Client: My target is the bacterial molybdopterin synthase sulfur carrier subunit: MKTIKIRYFAMLREETGKDWEDLKTNASNLVELFDELKGLYHFSLPREALRAAVNNSFCDWQEQLVDGSEVVLVPPVAGG

My starting nanobody is: QVQLQESGGGLVQAGGSLRLSCAASGSDGPLYSMGWYRQAPGKLRELVAAINLYGSTIYADSVKGRFTISRDNAKNTVYLQMNSLKAEDTAVYYCNAAEAEGGTISIYWGQGTQVTVSS

The predicted pose of the binder on its target:
Amino acid sequence: MKTIKIRYFAMLREETGKDWEDLKTNASNLVELFDELKGLYHFSLPREALRAAVNNSFCDWQEQLVDGSEVVLVPPVAGG
Amino acid sequence: QVQLQESGGGLVQAGGSLRLSCAASGSDGPLYSMGWYRQAPGKLRELVAAINLYGSTIYADSVKGRFTISRDNAKNTVYLQMNSLKAEDTAVYYCNAAEAEGGTISIYWGQGTQVTVSS
Repeated sequence: MKTIKIRYFAMLREETGKDWEDLKTNASNLVELFDELKGLYHFSLPREALRAAVNNSFCDWQEQLVDGSEVVLVPPVAGG
Repeated sequence: QVQLQESGGGLVQAGGSLRLSCAASGSDGPLYSMGWYRQAPGKLRELVAAINLYGSTIYADSVKGRFTISRDNAKNTVYLQMNSLKAEDTAVYYCNAAEAEGGTISIYWGQGTQVTVSS
């Protein structure tokens, strides 16, 4: 089990009630991680509507996660 | 540490029904979130349905109207009623749960139970 730091912005902050969190998970990549979060927080946006970054670098959803990875989820910008 | 045990999988004809159960142990109280995911051969694991402590639910579009998730907090158990089953529902179904502890959420998985829908 690895610990992932996740930062949320805009609508995702509202849906999670958090700016960031540490999550203990066995998710191997961003696709698996997002599906876990969708089950946990019931996100309204599909994965395809978001961008993701790992360790300050935007990447595709197949990006592998290791212990200590820092994930940022960025929804579409809507005025601000 | 939370442990999850699925049951209720099996072989069923298309149009039939199955009810999956997943019992959680090793938690002092109700888990924050419980749910079901599935993985068919050659495909990524996908969320099927989840339910939180407040009764809020989410379903995959492909199962809406056919599957119903519920939970029994006294038994720390989540159920998935699967009706009108189709061949494309064939997969290993995994129970998932989230425990909130000290401000950190930990995600746990069961071993999986096979559901096979024959045409």

How does it sit?

Consultant: Every structure here is computed, and each change in binding is a model's estimate for that variant's interface, not a measurement. Numbering runs sequentially along each chain, without an antibody scheme.

In CDR3, binder I105 and I107 make backbone hydrogen bonds with K24 on a target strand. The framework meets a target helix, with binder Y37 hydrogen-bonding to the backbone of D35 and binder W109 to E36. CDR1 and CDR2 cover the helix's end and the following loop, around target G39, L40 and H42.

Client: Round one is T104->R + I107->Y in CDR3. T104 rests on target K24, and I107 on target L23, T25 and E36.

Consultant: The variant is predicted to bind far more weakly, with no reliable placement on the target. Arginine may repel the target's lysine, or tyrosine may crowd the site.

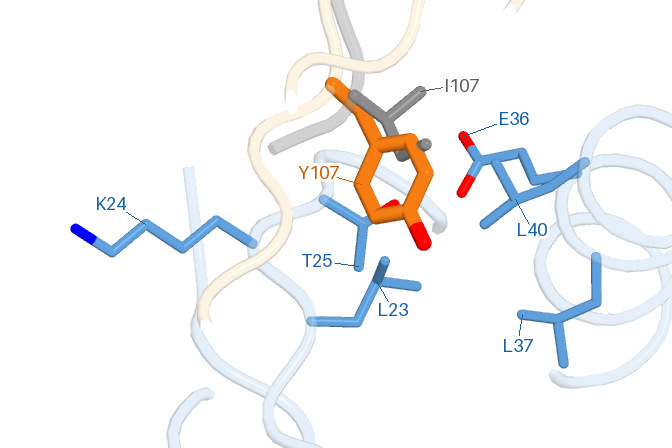
I107->Y overlaid on the earlier pose near target L23, T25 and E36, with the old side chain gray, the new one orange and target residues blue. Dashes in these pictures mark polar contacts in a single prediction; the discussion ignores those that don't recur across predictions.

Client: What about N52->F + I107->V? N52 in CDR2 grazes target H42, and I107 lies between the target's strand and helix.

Consultant: The pair is predicted to be severely damaging, and no dependable pose emerges. Valine could underfill its site, or phenylalanine overfill its own.

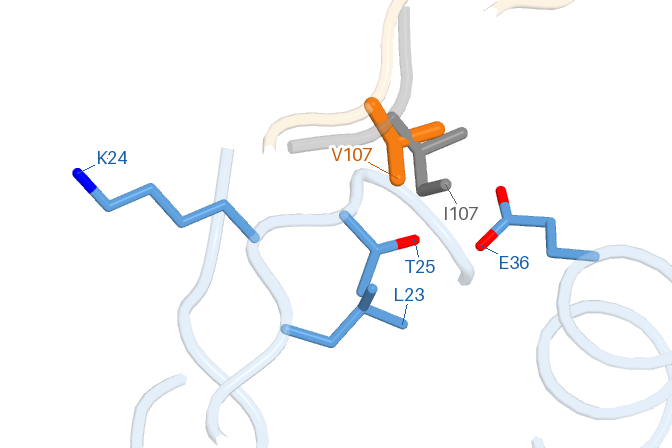
I107->V superimposed on the earlier pose, with target L23, K24, T25 and E36.

Client: And S56->Y + S106->N? S56 in CDR2 hydrogen-bonds to target H42, while S106 in CDR3 brushes target K24.

Consultant: This is expected to be a much weaker binder, and its position is uncertain. Tyrosine's long ring probably cannot put a hydroxyl where serine does, though asparagine may contribute too.

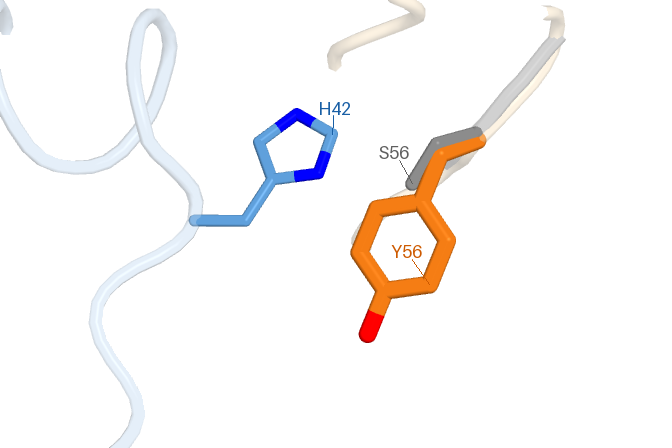
S56->Y beside target H42.

Client: Round four is S56->L + I105->L + I107->L. S56 bonds to target H42, I105 contacts target L23 and L40, and I107 contacts target L23, T25 and E36.

Consultant: Predicted binding is far weaker. The backbone pairing survives, but binder L56 only leans on H42, L107 trades T25 for L40, and I58 loses target K38. Leucine also favors a strand less than isoleucine does, which may add to the cost.

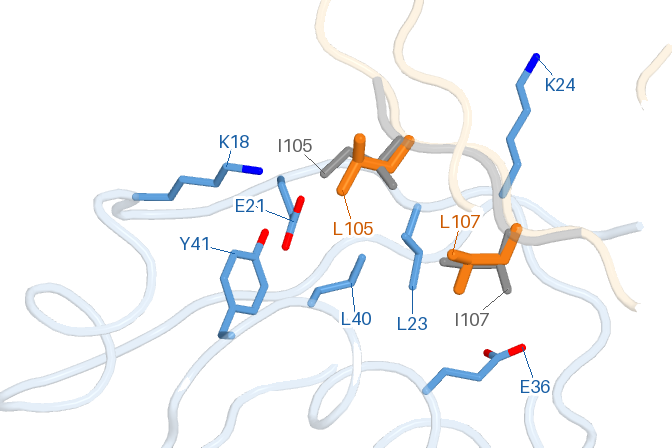
I105->L + I107->L near target L23, K24, E36 and L40.

Client: How does Y32->F + N52->Q + I107->V fare? Y32 in CDR1 sits on target L40, N52 skims target H42, and I107 has its starting contacts.

Consultant: The model expects a much weaker binder. Binder F32 adds target Y41 and binder Q52 hydrogen-bonds to L40's backbone, but V107 loses target L23 and T25. That lost packing may outweigh the gains.

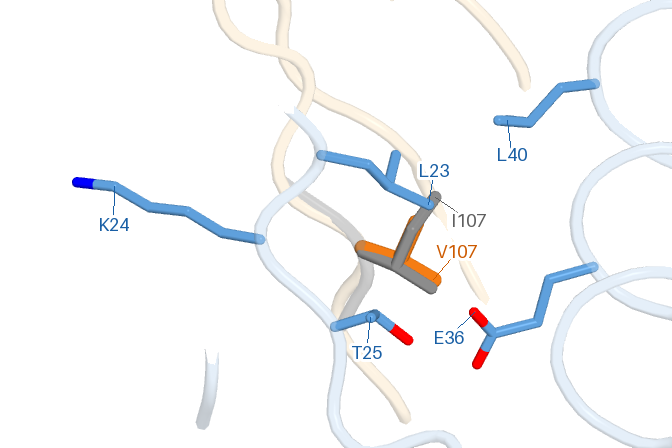
I107->V among target L23, T25, E36 and L40.

Client: Next comes A50->T + T104->V. A50 in CDR2 lies against target G39, and T104 against target K24.

Consultant: This variant is predicted to bind more tightly and becomes the incumbent. Binder T50 stays on G39 and hydrogen-bonds to its backbone and to target H42. V104 keeps K24, while binder L47 loses the helix. A small hydroxyl side chain plausibly suits the helix's exposed end, although valine may share the credit.

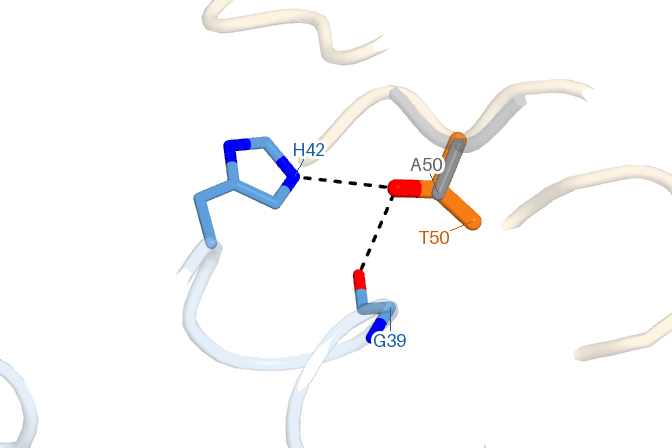
A50->T with target G39 and H42.

Client: From there, S33->L + I58->H? S33 in CDR1 lightly touches target G39 and L40, and I58 in CDR2 covers target K38 and H42.

Consultant: These are predicted to be very damaging. Binder L33 reaches L40 and binder R45 gains a salt bridge to target D35, but H58 loses K38 and T50 loses G39. The bulkier residue at 33 may push the helix away.

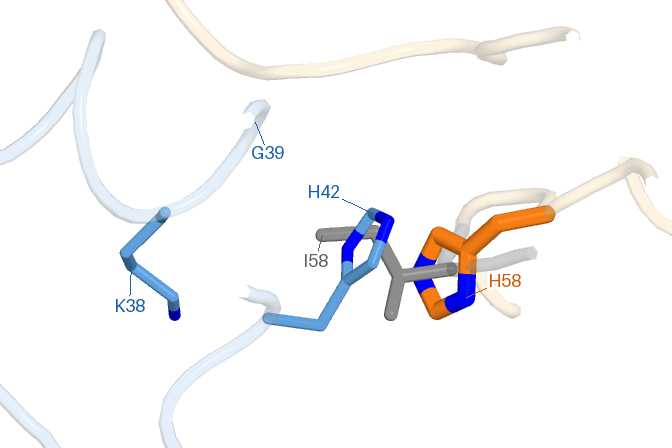
I58->H near target K38, G39 and H42.

Client: Round eight is T57->A + I105->V + I107->F. T57 in CDR2 only grazes target H42, while the isoleucines pair with target K24 and pack around target L23.

Consultant: The set is predicted to be tolerated, with binding about unchanged, so the incumbent stays. Binder V105 adds a backbone bond to target D22, and F107 moves onto target L37 and L40 while keeping E36. These gains may offset F107's loss of L23 and T25, and binder S56's lost bond to H42.

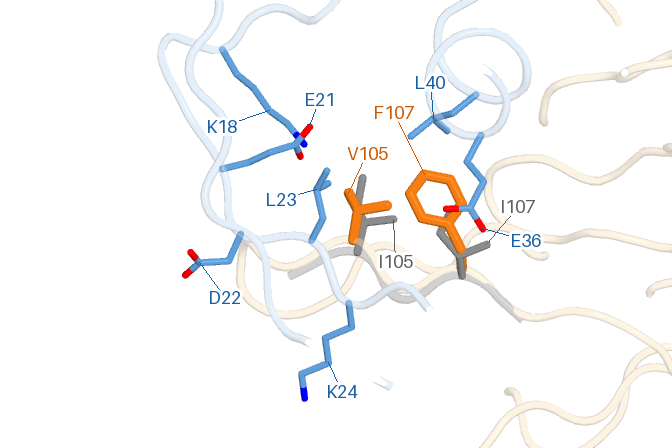
I105->V + I107->F with target D22, L23, K24, E36 and L40.

Client: What of I58->V + I107->L? I58 touches target K38 and H42, and I107 touches target L23, T25 and E36.

Consultant: Expect a far weaker binder. V58 no longer reaches K38, and L107 misses T25. Both remain hydrophobic, so length and shape seem to matter.

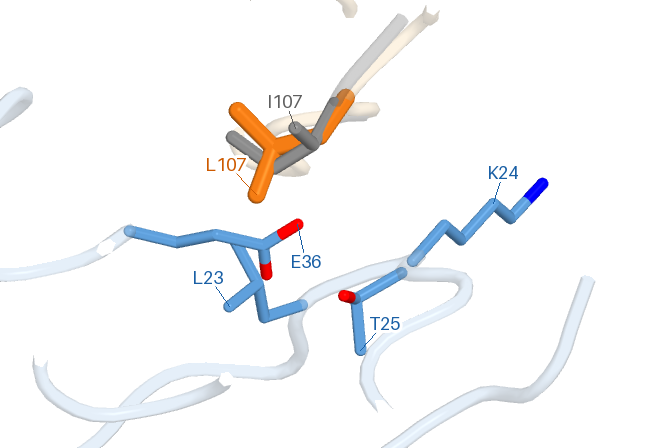
I107->L beside target L23, K24, T25 and E36.

Client: And T50->L + I107->Q? T50 bonds to target G39 and H42, and I107 spans the target's strand and helix.

Consultant: The prediction is much weaker binding, without a trustworthy pose. Leucine cannot make threonine's side-chain hydrogen bonds, and glutamine may be too polar beside target L23.

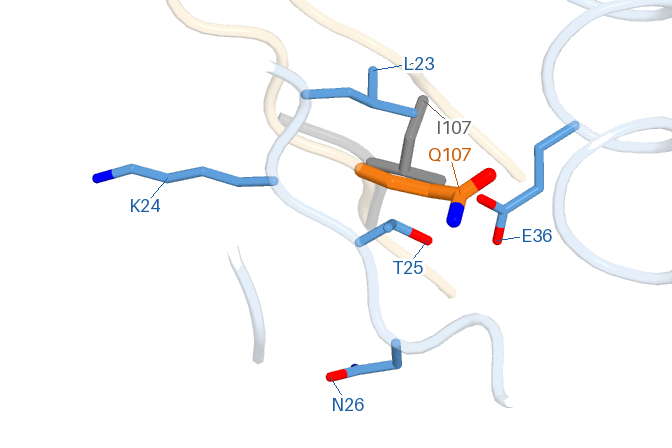
I107->Q placed on the earlier pose near target L23, T25 and E36.

Client: Round eleven is T50->H + V104->Y + S106->D. T50 engages target G39 and H42, V104 rests on target K24, and S106 brushes it.

Consultant: Together they are predicted to be highly damaging, leaving the binding mode unresolved. Histidine can hydrogen-bond but may be too large against G39; the other mutations could also be responsible.

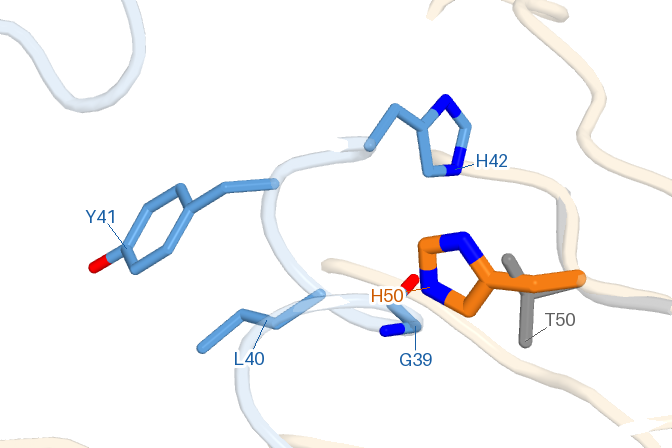
T50->H overlaid on the earlier pose, with target G39, L40 and H42.

Client: How about Y32->E + S106->W? Y32 lies on target L40, and S106 hardly meets target K24.

Consultant: This is expected to be a stronger binder, and it takes over as incumbent. Binder W106 packs against target M1 and K24, whose long side chains suit a broad ring. E32 scarcely touches L40 and I105 leaves it, but binder S33 and A98 close in. Tryptophan is a plausible driver, though it is not tested alone.

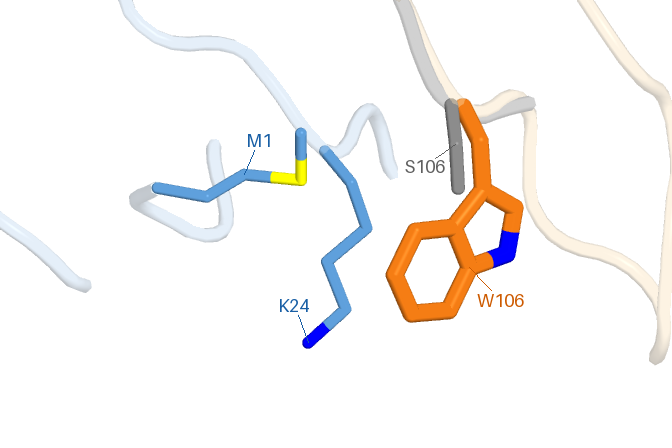
S106->W with target M1 and K24.

Client: Then T50->K + N52->Y + S56->R? All three now contact target H42, and T50 also holds target G39.

Consultant: The variant is predicted to bind much more weakly, and no convincing complex forms in the model. These large side chains probably crowd the loop and bring positive charge near target K38.

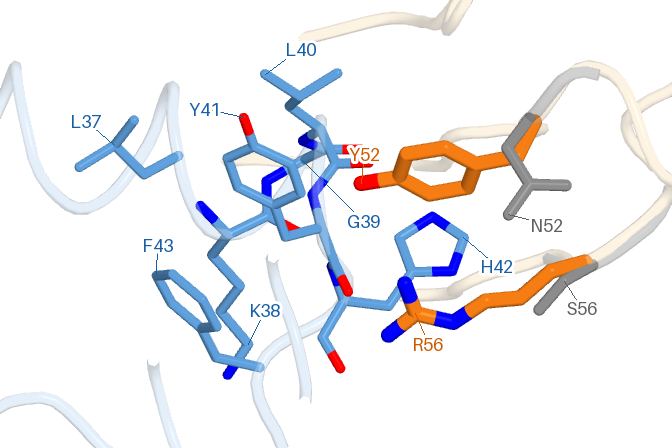
S56->R + N52->Y superimposed on the earlier pose near target K38, G39 and H42.

Client: Round fourteen is L31->I + I58->L + Y108->W. L31 in CDR1 and Y108 in CDR3 lack a steady target contact in the incumbent; I58 covers target K38 and H42.

Consultant: The combination is predicted to be advantageous and is carried forward. Binder W108 reaches target M1, L58 keeps both K38 and H42, and I31 makes no steady contact. Extra coverage of the methionine may explain the gain, but the mutations cannot be separated.

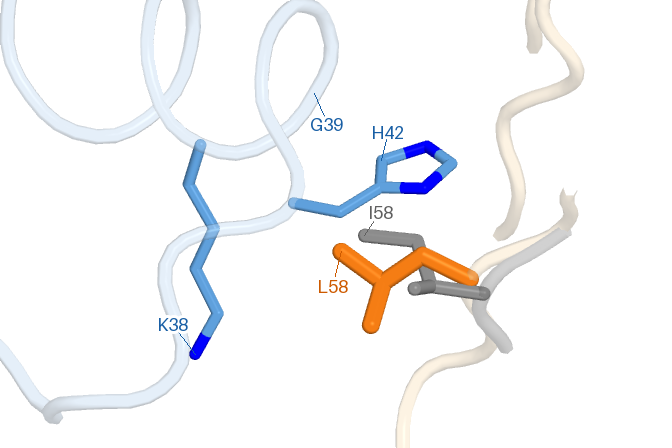
I58->L with target K38, G39 and H42.

Client: What about N52->D + A98->P + I105->V? N52 skims target H42, A98 in CDR3 touches target L40, and I105 meets target L23 and K24.

Consultant: Binding is predicted to be far weaker. P98 and V105 keep those contacts, but D52 drifts clear, binder S33 loses target G39 and L40, and binder S56 loses its bond to H42. New framework contacts suggest a shifted binder, perhaps because proline constrains the base of CDR3.

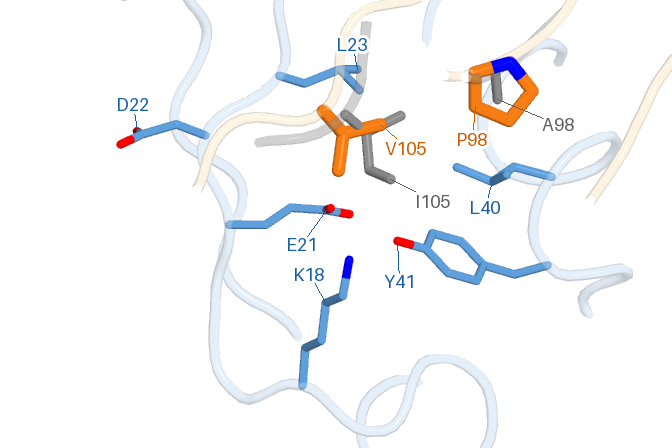
I105->V + A98->P near target D22, L23 and L40.

Client: And E32->F + S33->F + T50->Q? Binder E32 grazes target L40, S33 packs against it, and S33 and T50 both bond to target G39's backbone.

Consultant: A much weaker binder is expected, with no credible pose. Replacing small hydroxyl side chains with larger ones likely disrupts the close approach to G39.

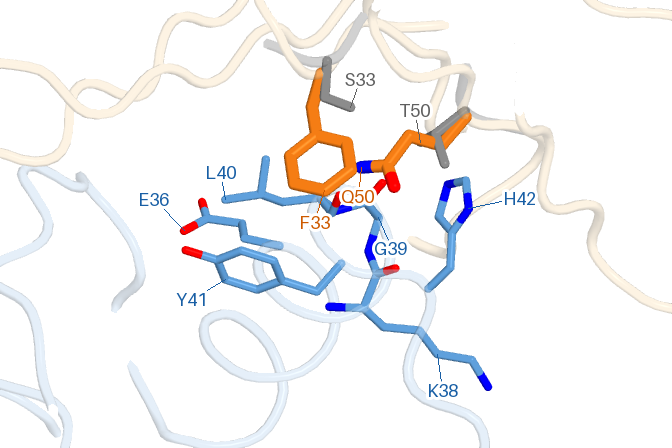
S33->F + T50->Q laid over the earlier pose near target G39, L40 and H42.

Client: Round seventeen is I105->E + I107->V. Both isoleucines touch target L23 and pair with target K24; I107 also meets target T25 and E36.

Consultant: The pair is predicted to be severely damaging, and the placement is again uncertain. Glutamate would put charge against L23 and near the acidic target E21, while valine offers less packing.

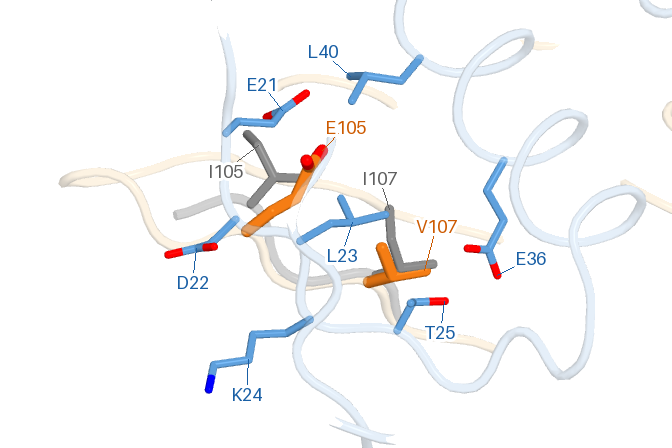
I105->E + I107->V overlaid on the earlier pose near target E21, L23, T25 and E36.

Client: Which design comes out best?

Consultant: The incumbent from round fourteen, carrying L31->I + Y32->E + A50->T + I58->L + T104->V + S106->W + Y108->W. It is predicted to bind far more tightly than the start, with a confidently modelled interface.

Its sequence is: QVQLQESGGGLVQAGGSLRLSCAASGSDGPIESMGWYRQAPGKLRELVATINLYGSTLYADSVKGRFTISRDNAKNTVYLQMNSLKAEDTAVYYCNAAEAEGGVIWIWWGQGTQVTVSS

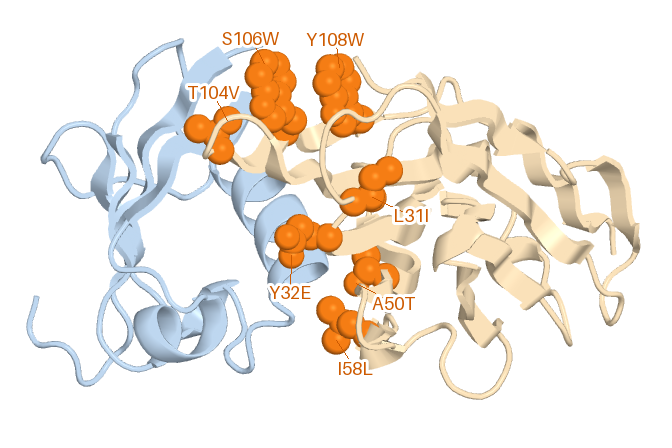
The final complex, with the target pale blue, the binder pale orange and side chains differing from the start as orange spheres.

Client: What does this target want from a binder?

Consultant: Mutations always come in groups here, so single-position preferences are inferences. The predictions favor a CDR3 that pairs with the backbone of target K24, with isoleucines at binder 105 and 107 against target L23 and tryptophans at 106 and 108 over target M1. Phenylalanine at 107 is tolerated in one combination.

Along the helix, binder Y37 and W109 bond to target D35 and E36 in both the starting and final designs. At its end, the predictions favor small hydroxyl side chains: binder S33 and T50 for target G39, and T50 and S56 for target H42. Binder 58 seems to need a hydrophobic side chain long enough to reach target K38, such as leucine or isoleucine.

They disfavor bulky residues at binder 33, 50 and 56, charge at 105, and valine, leucine, glutamine or tyrosine at 107.